# Fitting a nanobody to a lipoyl-binding domain

A protruding loop poses an awkward chemical problem when it carries a greasy methionine beside a charged lysine: a binder must shelter the first while giving the second water or a polar partner. The target here, a lipoyl-binding domain-containing protein from Mycoplasmatota, presented such a loop, flanked by strands of mixed polarity. The binder was a 116-residue nanobody.

Target sequence: MKLYKINVNGKSYEVEVESIEEIESKPVLKKQEPKEESKTNVLAPMQGKITTLNVKVGTTVKKGDVLMVLEAMKLENDILCPVDGYVRQLLIKENDQVEINQLMLVIG

Starting nanobody: QVQLQESGGGLVQAGGSLRLSCAASGNSISGFLVGWYRQAPGKEREFVAGIKRDRTGYADSVKGRFTISRDNAKNTVYLQMNSLKPEDTAVYYCAALDFGYYKPYWGQGTQVTVSS

All structures and changes in binding described here were computed, and none was measured. Numbering runs sequentially along each chain rather than following an antibody scheme. Target residues are identified as such, and all others belong to the binder.

In the starting model, Leu33 of CDR1 and the framework residues Tyr37 and Phe47 gathered around the target's Met73, while framework Asp60 formed a salt bridge with the target's Lys74. CDR2 supplied hydrogen bonds, and CDR3 covered the area around the target's Pro45. Each mutant was made from the running best, initially this design, and compared with it.

## 1. G57V

In this model, G57V appeared to leave the binder much worse at binding the target. Gly57, in CDR2, had only grazed the target's Met73, Lys74 and Leu75, and with valine the complex could not be modelled reliably. A branched side chain may have been too bulky so close to the loop.

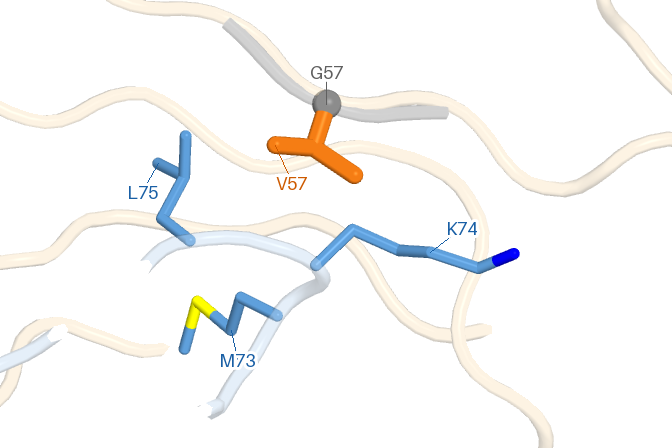
G57V laid onto the earlier pose beside the target's Met73, Lys74 and Leu75, with the old side chain gray, the new one orange and target residues blue. The close-ups each come from a single predicted structure, whose polar contacts are dashed; the discussion ignores those that don't recur across predictions.

## 2. G57A, K103S and P104L

With G57A, K103S and P104L, the predicted hold on the target tightened greatly. Ala57 rested against the target's Lys74 and Leu75, suggesting that a methyl group fitted where valine had not. In CDR3, position 103 still made no lasting contact, and Leu104 met the target's Ile100 as proline had. Tyr37 left the target's Met46. No replacement could take sole credit, and all three entered the new running best.

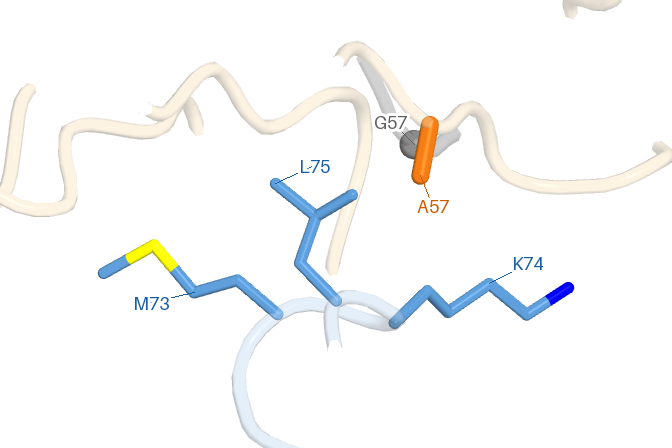
G57A beside the target's Met73, Lys74 and Leu75.

## 3. L33I

The L33I form was predicted to grip the target far less tightly. Leucine had nestled against the target's Ala72, Met73 and Leu75, whereas isoleucine kept Met73 and otherwise met the polar Asn77. The two side chains are isomers, so the difference probably lay in shape: isoleucine branches closer to the backbone.

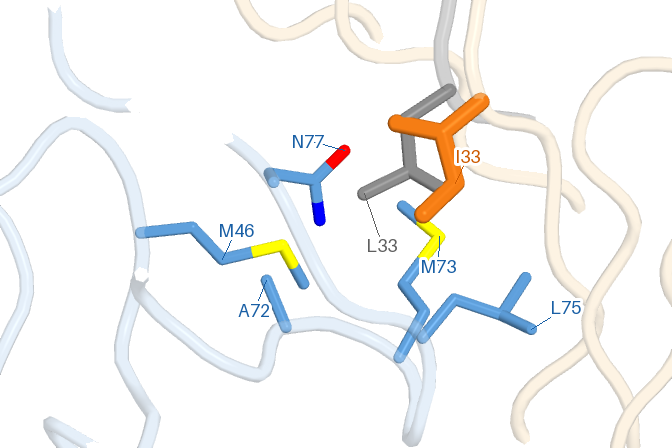
L33I among the target's Met46, Ala72, Met73, Leu75 and Asn77.

## 4. F99L and Y101A

Assessed with F99L and Y101A in CDR3, the binder outperformed the running best in predicted binding. Leu99 retained phenylalanine's contacts with the target's Pro45 and Asn77 but not Ile79, and position 101 had no stable contact before or after. Leu104 gained the target's Met46, while Arg55 lost its hydrogen bond to the backbone of the target's Glu76. These exchanges did not clearly explain the gain. Both replacements were carried forward.

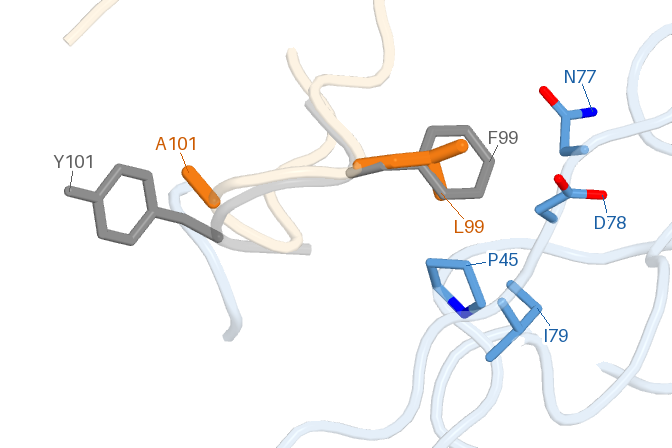
F99L and Y101A with the target's Pro45, Asn77, Asp78 and Ile79.

## 5. L99R and L104Y

Consider L99R with L104Y, which worsened predicted binding sharply. Arg99 abandoned the target's Pro45 and Asn77. Tyr104 traded contact with the target's Met46 and a backbone hydrogen bond to its Asn9 for packing against its Pro45 and Ile100 and a hydrogen bond to its Asn101. The binder shifted, making further contacts through CDR3 but pulling Tyr102 off the target's Pro45. The new contacts apparently did not repay the loss of the old.

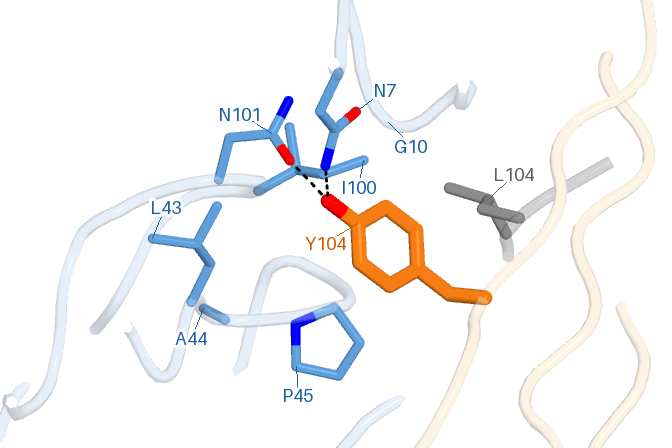
L104Y with target residues including Pro45, Ile100 and Asn101.

## 6. G35A

In the model, G35A left the binder far worse at binding. Gly35, in CDR1, had just brushed the target's Met73, and alanine pressed against it. An added contact can also mean crowding, and the methionine probably needed the space that glycine left open.

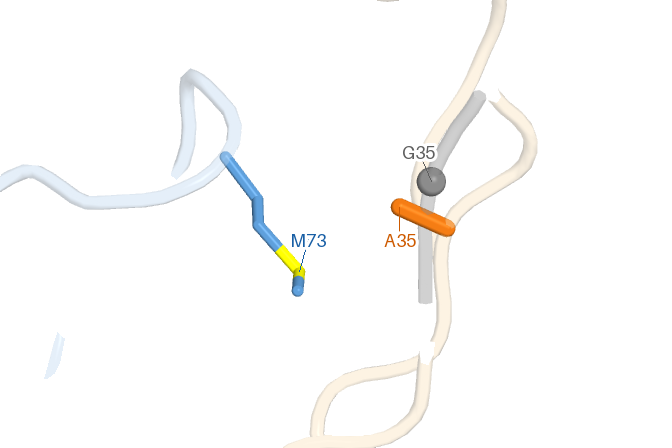
G35A next to the target's Met73.

## 7. L33N, G50W and Y102N

With L33N, G50W and Y102N, the computed hold loosened greatly, and no dependable pose emerged. Small polar side chains replaced Leu33 at the target's loop and Tyr102 at the target's Leu43 and Pro45. Tryptophan also added bulk in CDR2, close to the target's Met73 and Leu75. Any of these could have been responsible.

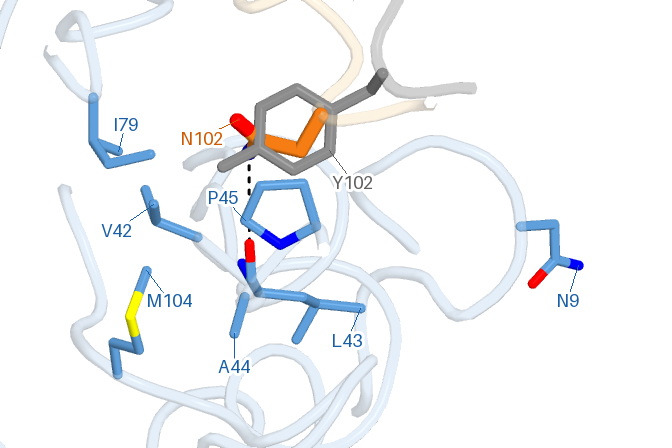
Y102N with target residues including Val42, Leu43, Pro45 and Ile79.

## 8. L99D and S103G

The form carrying L99D and S103G was expected to grip much less tightly. Asp99 lost the target's Pro45 and Asn77, and position 103 remained unengaged. As with arginine at 99, the binder shifted and Tyr102 left the target's Pro45, although Leu33, Leu97 and Gly100 found new contacts. Charge of either sign may suit this partly nonpolar patch poorly, but neither was tried alone.

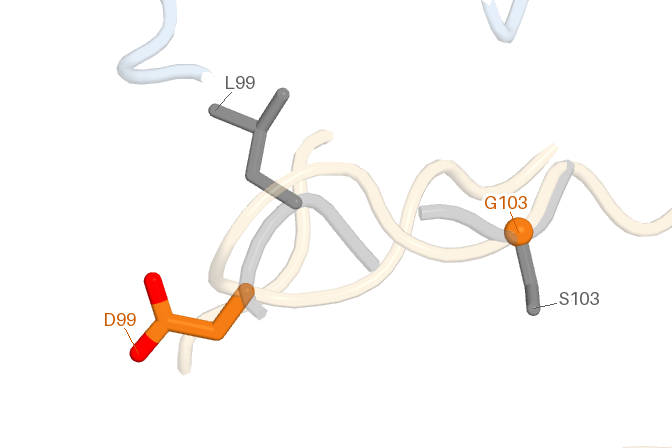
L99D and S103G, with the old binder laid onto the new pose and no target residue near enough to draw.

## 9. F32M

When F32M was assessed, the binder was predicted to outperform the running best. Neither phenylalanine nor methionine at this CDR1 position touched the target consistently, so the contacts offered no explanation. An indirect effect on neighboring Leu33 was conceivable. Met32 joined the running best.

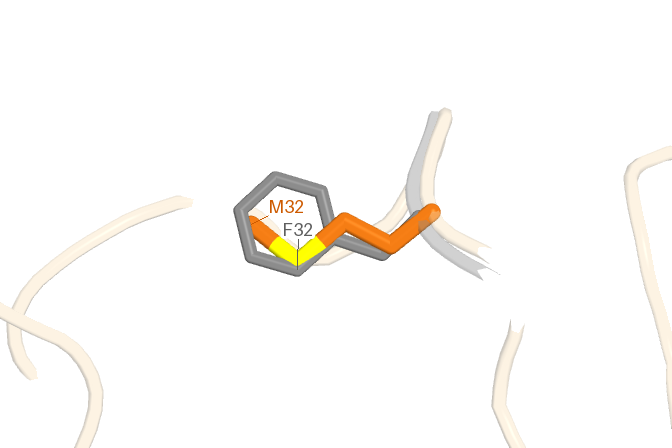
F32M, with no target residue near enough to draw.

## 10. K52N and Y102F

The pair K52N and Y102F greatly worsened modelled binding. In CDR2, Lys52 had donated a hydrogen bond to the target's Asn77, but the shorter asparagine lay against its Leu75 instead. Phe102 touched the target's Val42, Pro45 and Ile79 but, lacking a hydroxyl, made no hydrogen bond to its Leu43 backbone. The Asp60 salt bridge also disappeared, and Leu99 left the target's Pro45. Nonpolar packing seemed a poor substitute for the polar links.

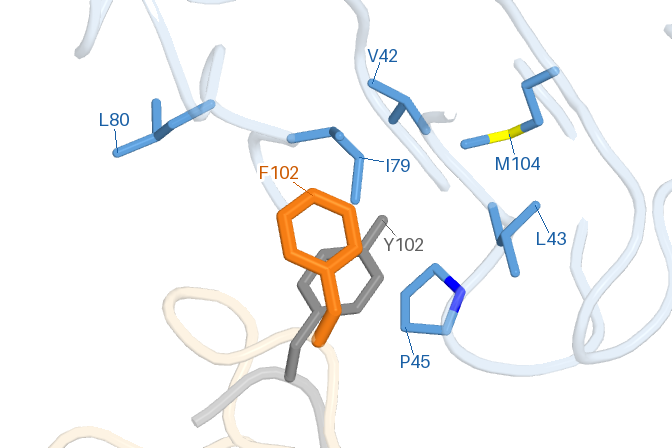
Y102F with target residues including Val42, Leu43, Pro45 and Ile79.

## 11. I51T

In this model, I51T appeared to leave the binder about as good at binding as before. Both side chains at this CDR2 position merely skimmed the target's Leu75, which may be why a change in polarity mattered little. Leu104 regained the target's Ile100, but the running best kept Ile51.

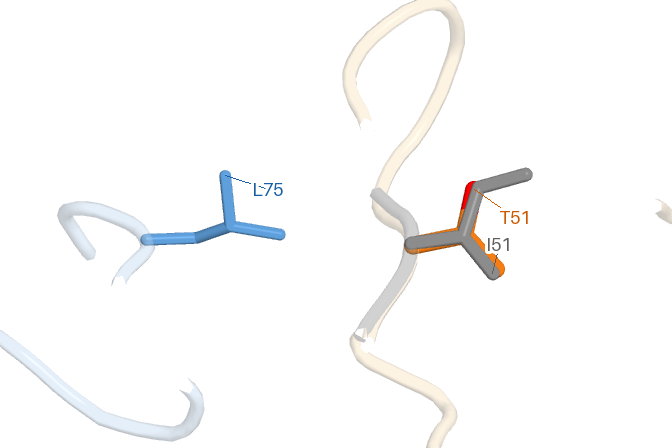
I51T near the target's Leu75.

## 12. R55F and L99Y

With R55F and L99Y, the predicted hold loosened markedly. Position 55, in CDR2, was marginal to the interface with either side chain. Tyr99 formed a hydrogen bond with the target's Asn77 but gave up its Pro45, and Tyr102 lost its bond to the target's Leu43 backbone. The larger residue at 99 may have unsettled the rest of CDR3.

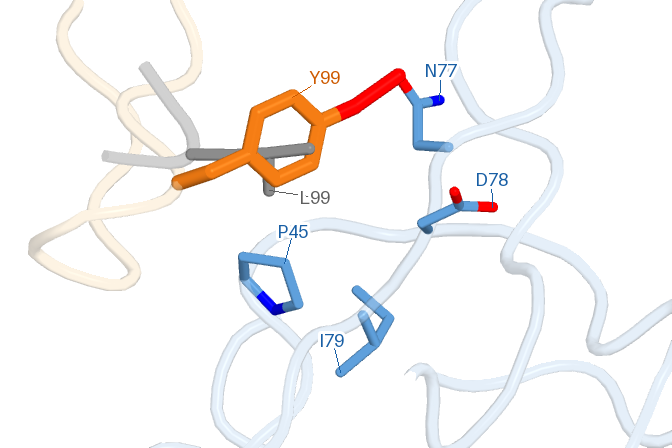
L99Y with the target's Pro45, Asn77, Asp78 and Ile79.

## 13. G35T and R55Y

The G35T and R55Y form was computed to grip far less tightly and could not be placed reliably on the target. Arg55 had made only glancing contact with the target's Leu75 and Glu76. Since even alanine had fared badly at 35, threonine crowding the target's Met73 was the likelier cause.

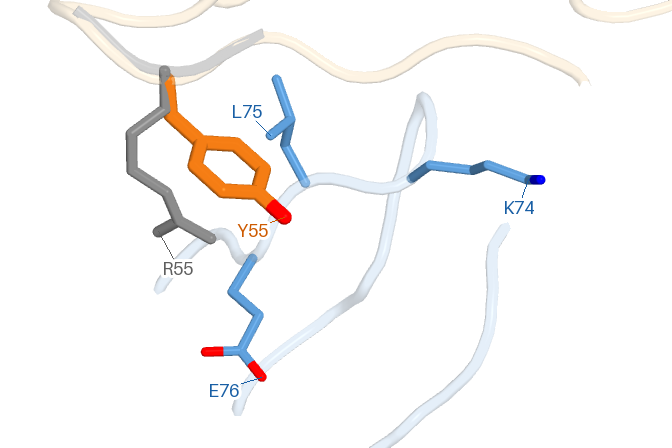
R55Y laid onto the earlier pose near the target's Lys74, Leu75 and Glu76.

## 14. G35V, A95Q and L99Y

Assessed with G35V, A95Q and L99Y, the binder fell far below the running best in predicted binding, and its position was uncertain. Gly35 and Ala95 of CDR3 had both lain at the edge of the target's Met73, so enlarging them may have closed its berth. Tyr99 could also have contributed by displacing leucine's packing on the target's Pro45.

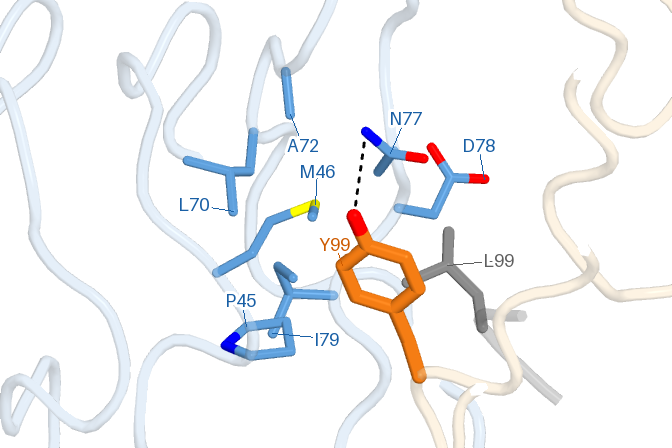
L99Y with target residues including Pro45, Asn77 and Ile79.

## 15. G35D

Consider G35D, which severely worsened predicted binding and yielded no trustworthy pose. Aspartate brought both bulk and charge to the space beside the target's nonpolar Met73. Every replacement at 35 had fared badly, polar or not, which pointed to size as the shared problem.

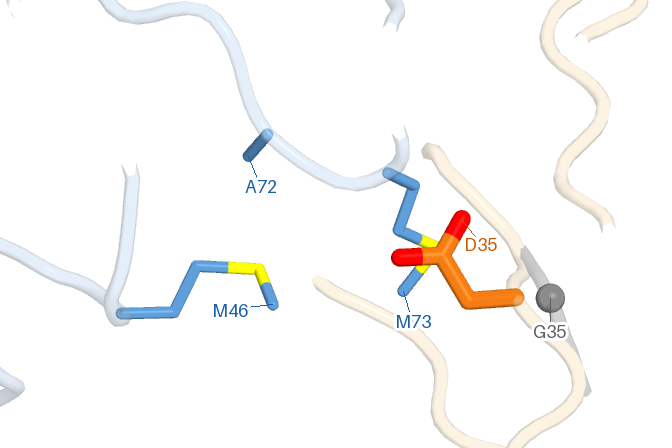
G35D laid onto the earlier pose near the target's Met46, Ala72 and Met73.

## 16. G50W

In the model, G50W left the binder much worse at binding, with no well-defined complex. Gly50 had lightly touched the target's Met73 and Leu75, and an indole ring probably occupied space the loop needed. This replacement alone could have accounted for the outcome of mutant 7.

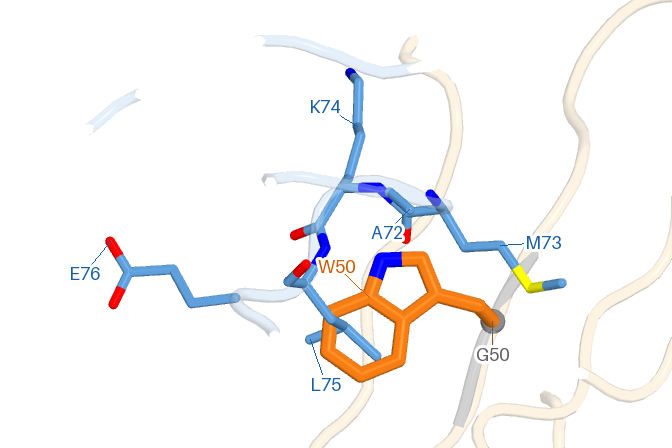
G50W laid onto the earlier pose beside the target's Ala72 through Glu76.

## 17. I51F, A57G and L99A

With I51F, A57G and L99A, the expected hold loosened greatly. Phe51 stayed peripheral, Gly57 gave up close packing on the target's Lys74 and Leu75, and Ala99 no longer reached its Pro45 or Asn77. Tyr102 moved from the target's Leu43 to its Val42 and Ile79, and Tyr37 regained its Met46. Trimming the side chains at 57 and 99 probably removed useful nonpolar surface.

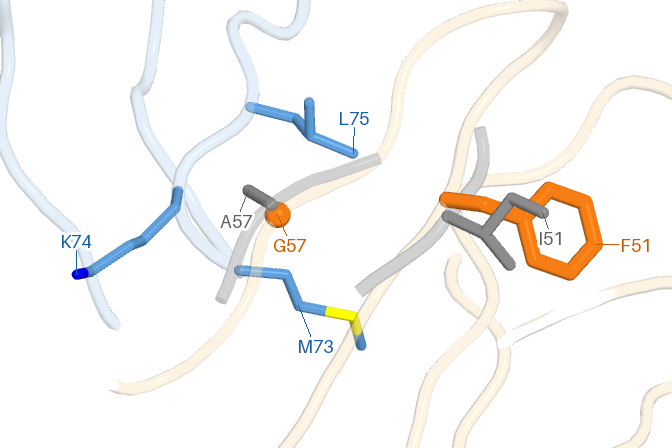
A57G and I51F with the target's Met73, Lys74 and Leu75.

## 18. L33P, L97Y and L104F

The form with L33P, L97Y and L104F was predicted to grip much less tightly, and its pose could not be settled. Proline removed leucine's reach into the target's loop and may have strained CDR1. Aromatic rings replaced Leu97, which had covered the target's Pro45 and Met46, and Leu104, also on that Met46. Their separate effects were unknown.

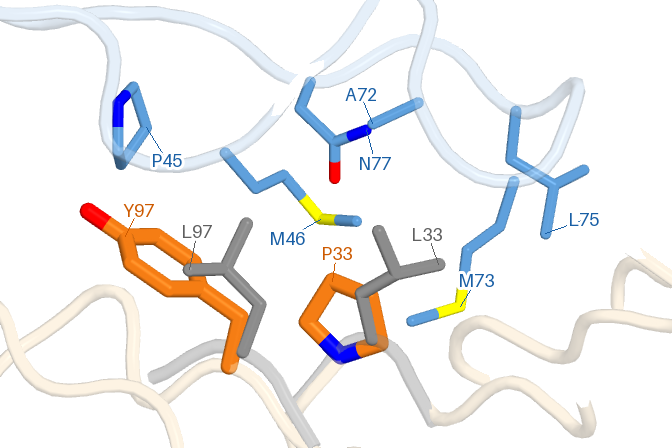
L33P and L97Y laid onto the earlier pose, with target residues including Pro45, Met46, Met73 and Leu75.

## 19. A57Y, Y58D and L99I

Assessed with A57Y, Y58D and L99I, the binder greatly underperformed the running best in the prediction. Tyr57 still met the target's Lys74 and Leu75, and Ile99 added its Ile79 to leucine's contacts. However, Asp58 lost the backbone hydrogen bond that Tyr58 had made to the target's Lys74, and the Asp60 salt bridge and the bond from Tyr102 to the target's Leu43 both vanished. Bulk at 57, or a second acid near Asp60, may have disturbed the lysine's surroundings.

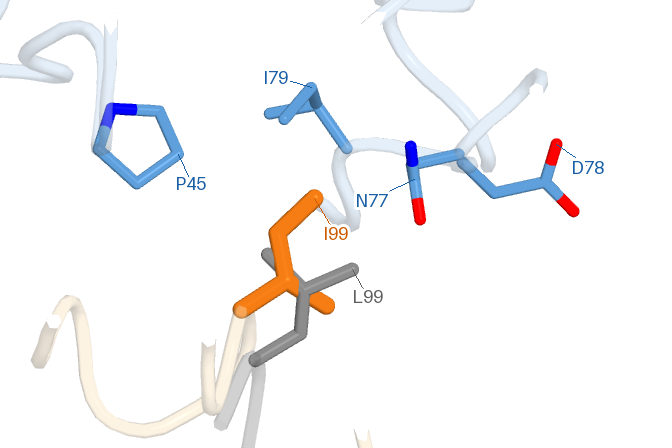
L99I with the target's Pro45, Asn77, Asp78 and Ile79.

## The best design and what the target wants

The best design was mutant 9, carrying F32M, G57A, F99L, Y101A, K103S and P104L. It was predicted to bind far better than the starting nanobody, and its interface was modelled with confidence.

Final sequence: QVQLQESGGGLVQAGGSLRLSCAASGNSISGMLVGWYRQAPGKEREFVAGIKRDRTAYADSVKGRFTISRDNAKNTVYLQMNSLKPEDTAVYYCAALDLGAYSLYWGQGTQVTVSS

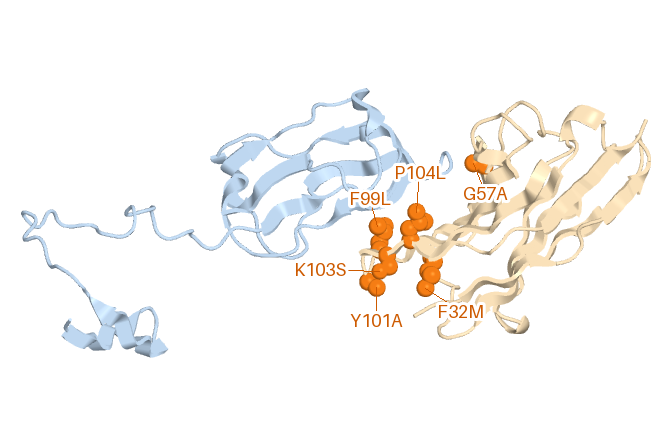
The final complex, with the target pale blue, the binder pale orange and side chains that differ from the start as orange spheres.

The predictions favored a nonpolar cradle for the target's Met73, lined by Leu33, Tyr37 and Phe47 and kept open by glycines at 35 and 50. The target's Lys74 was met by the charge of Asp60 and the backbone of Tyr58, with a small alanine alongside at 57. Lys52 supplied a long hydrogen bond donor for the target's Asn77.

Over the target's Pro45 and Met46, the favored design placed leucines at 97, 99 and 104, with Tyr102 both packing and bonding to the target's Leu43 backbone. Methionine was preferred to phenylalanine at 32, for reasons the contacts did not reveal.

The clearest things to avoid were any side chain at 35, great bulk at 50, and branching near the backbone at 33 or 57. Mutants with a charge at 99 or broken polar links also fared badly, though those changes came in combination. Overall, the predictions favored modest nonpolar side chains that left the target's loop room to sit and its polar partners in place.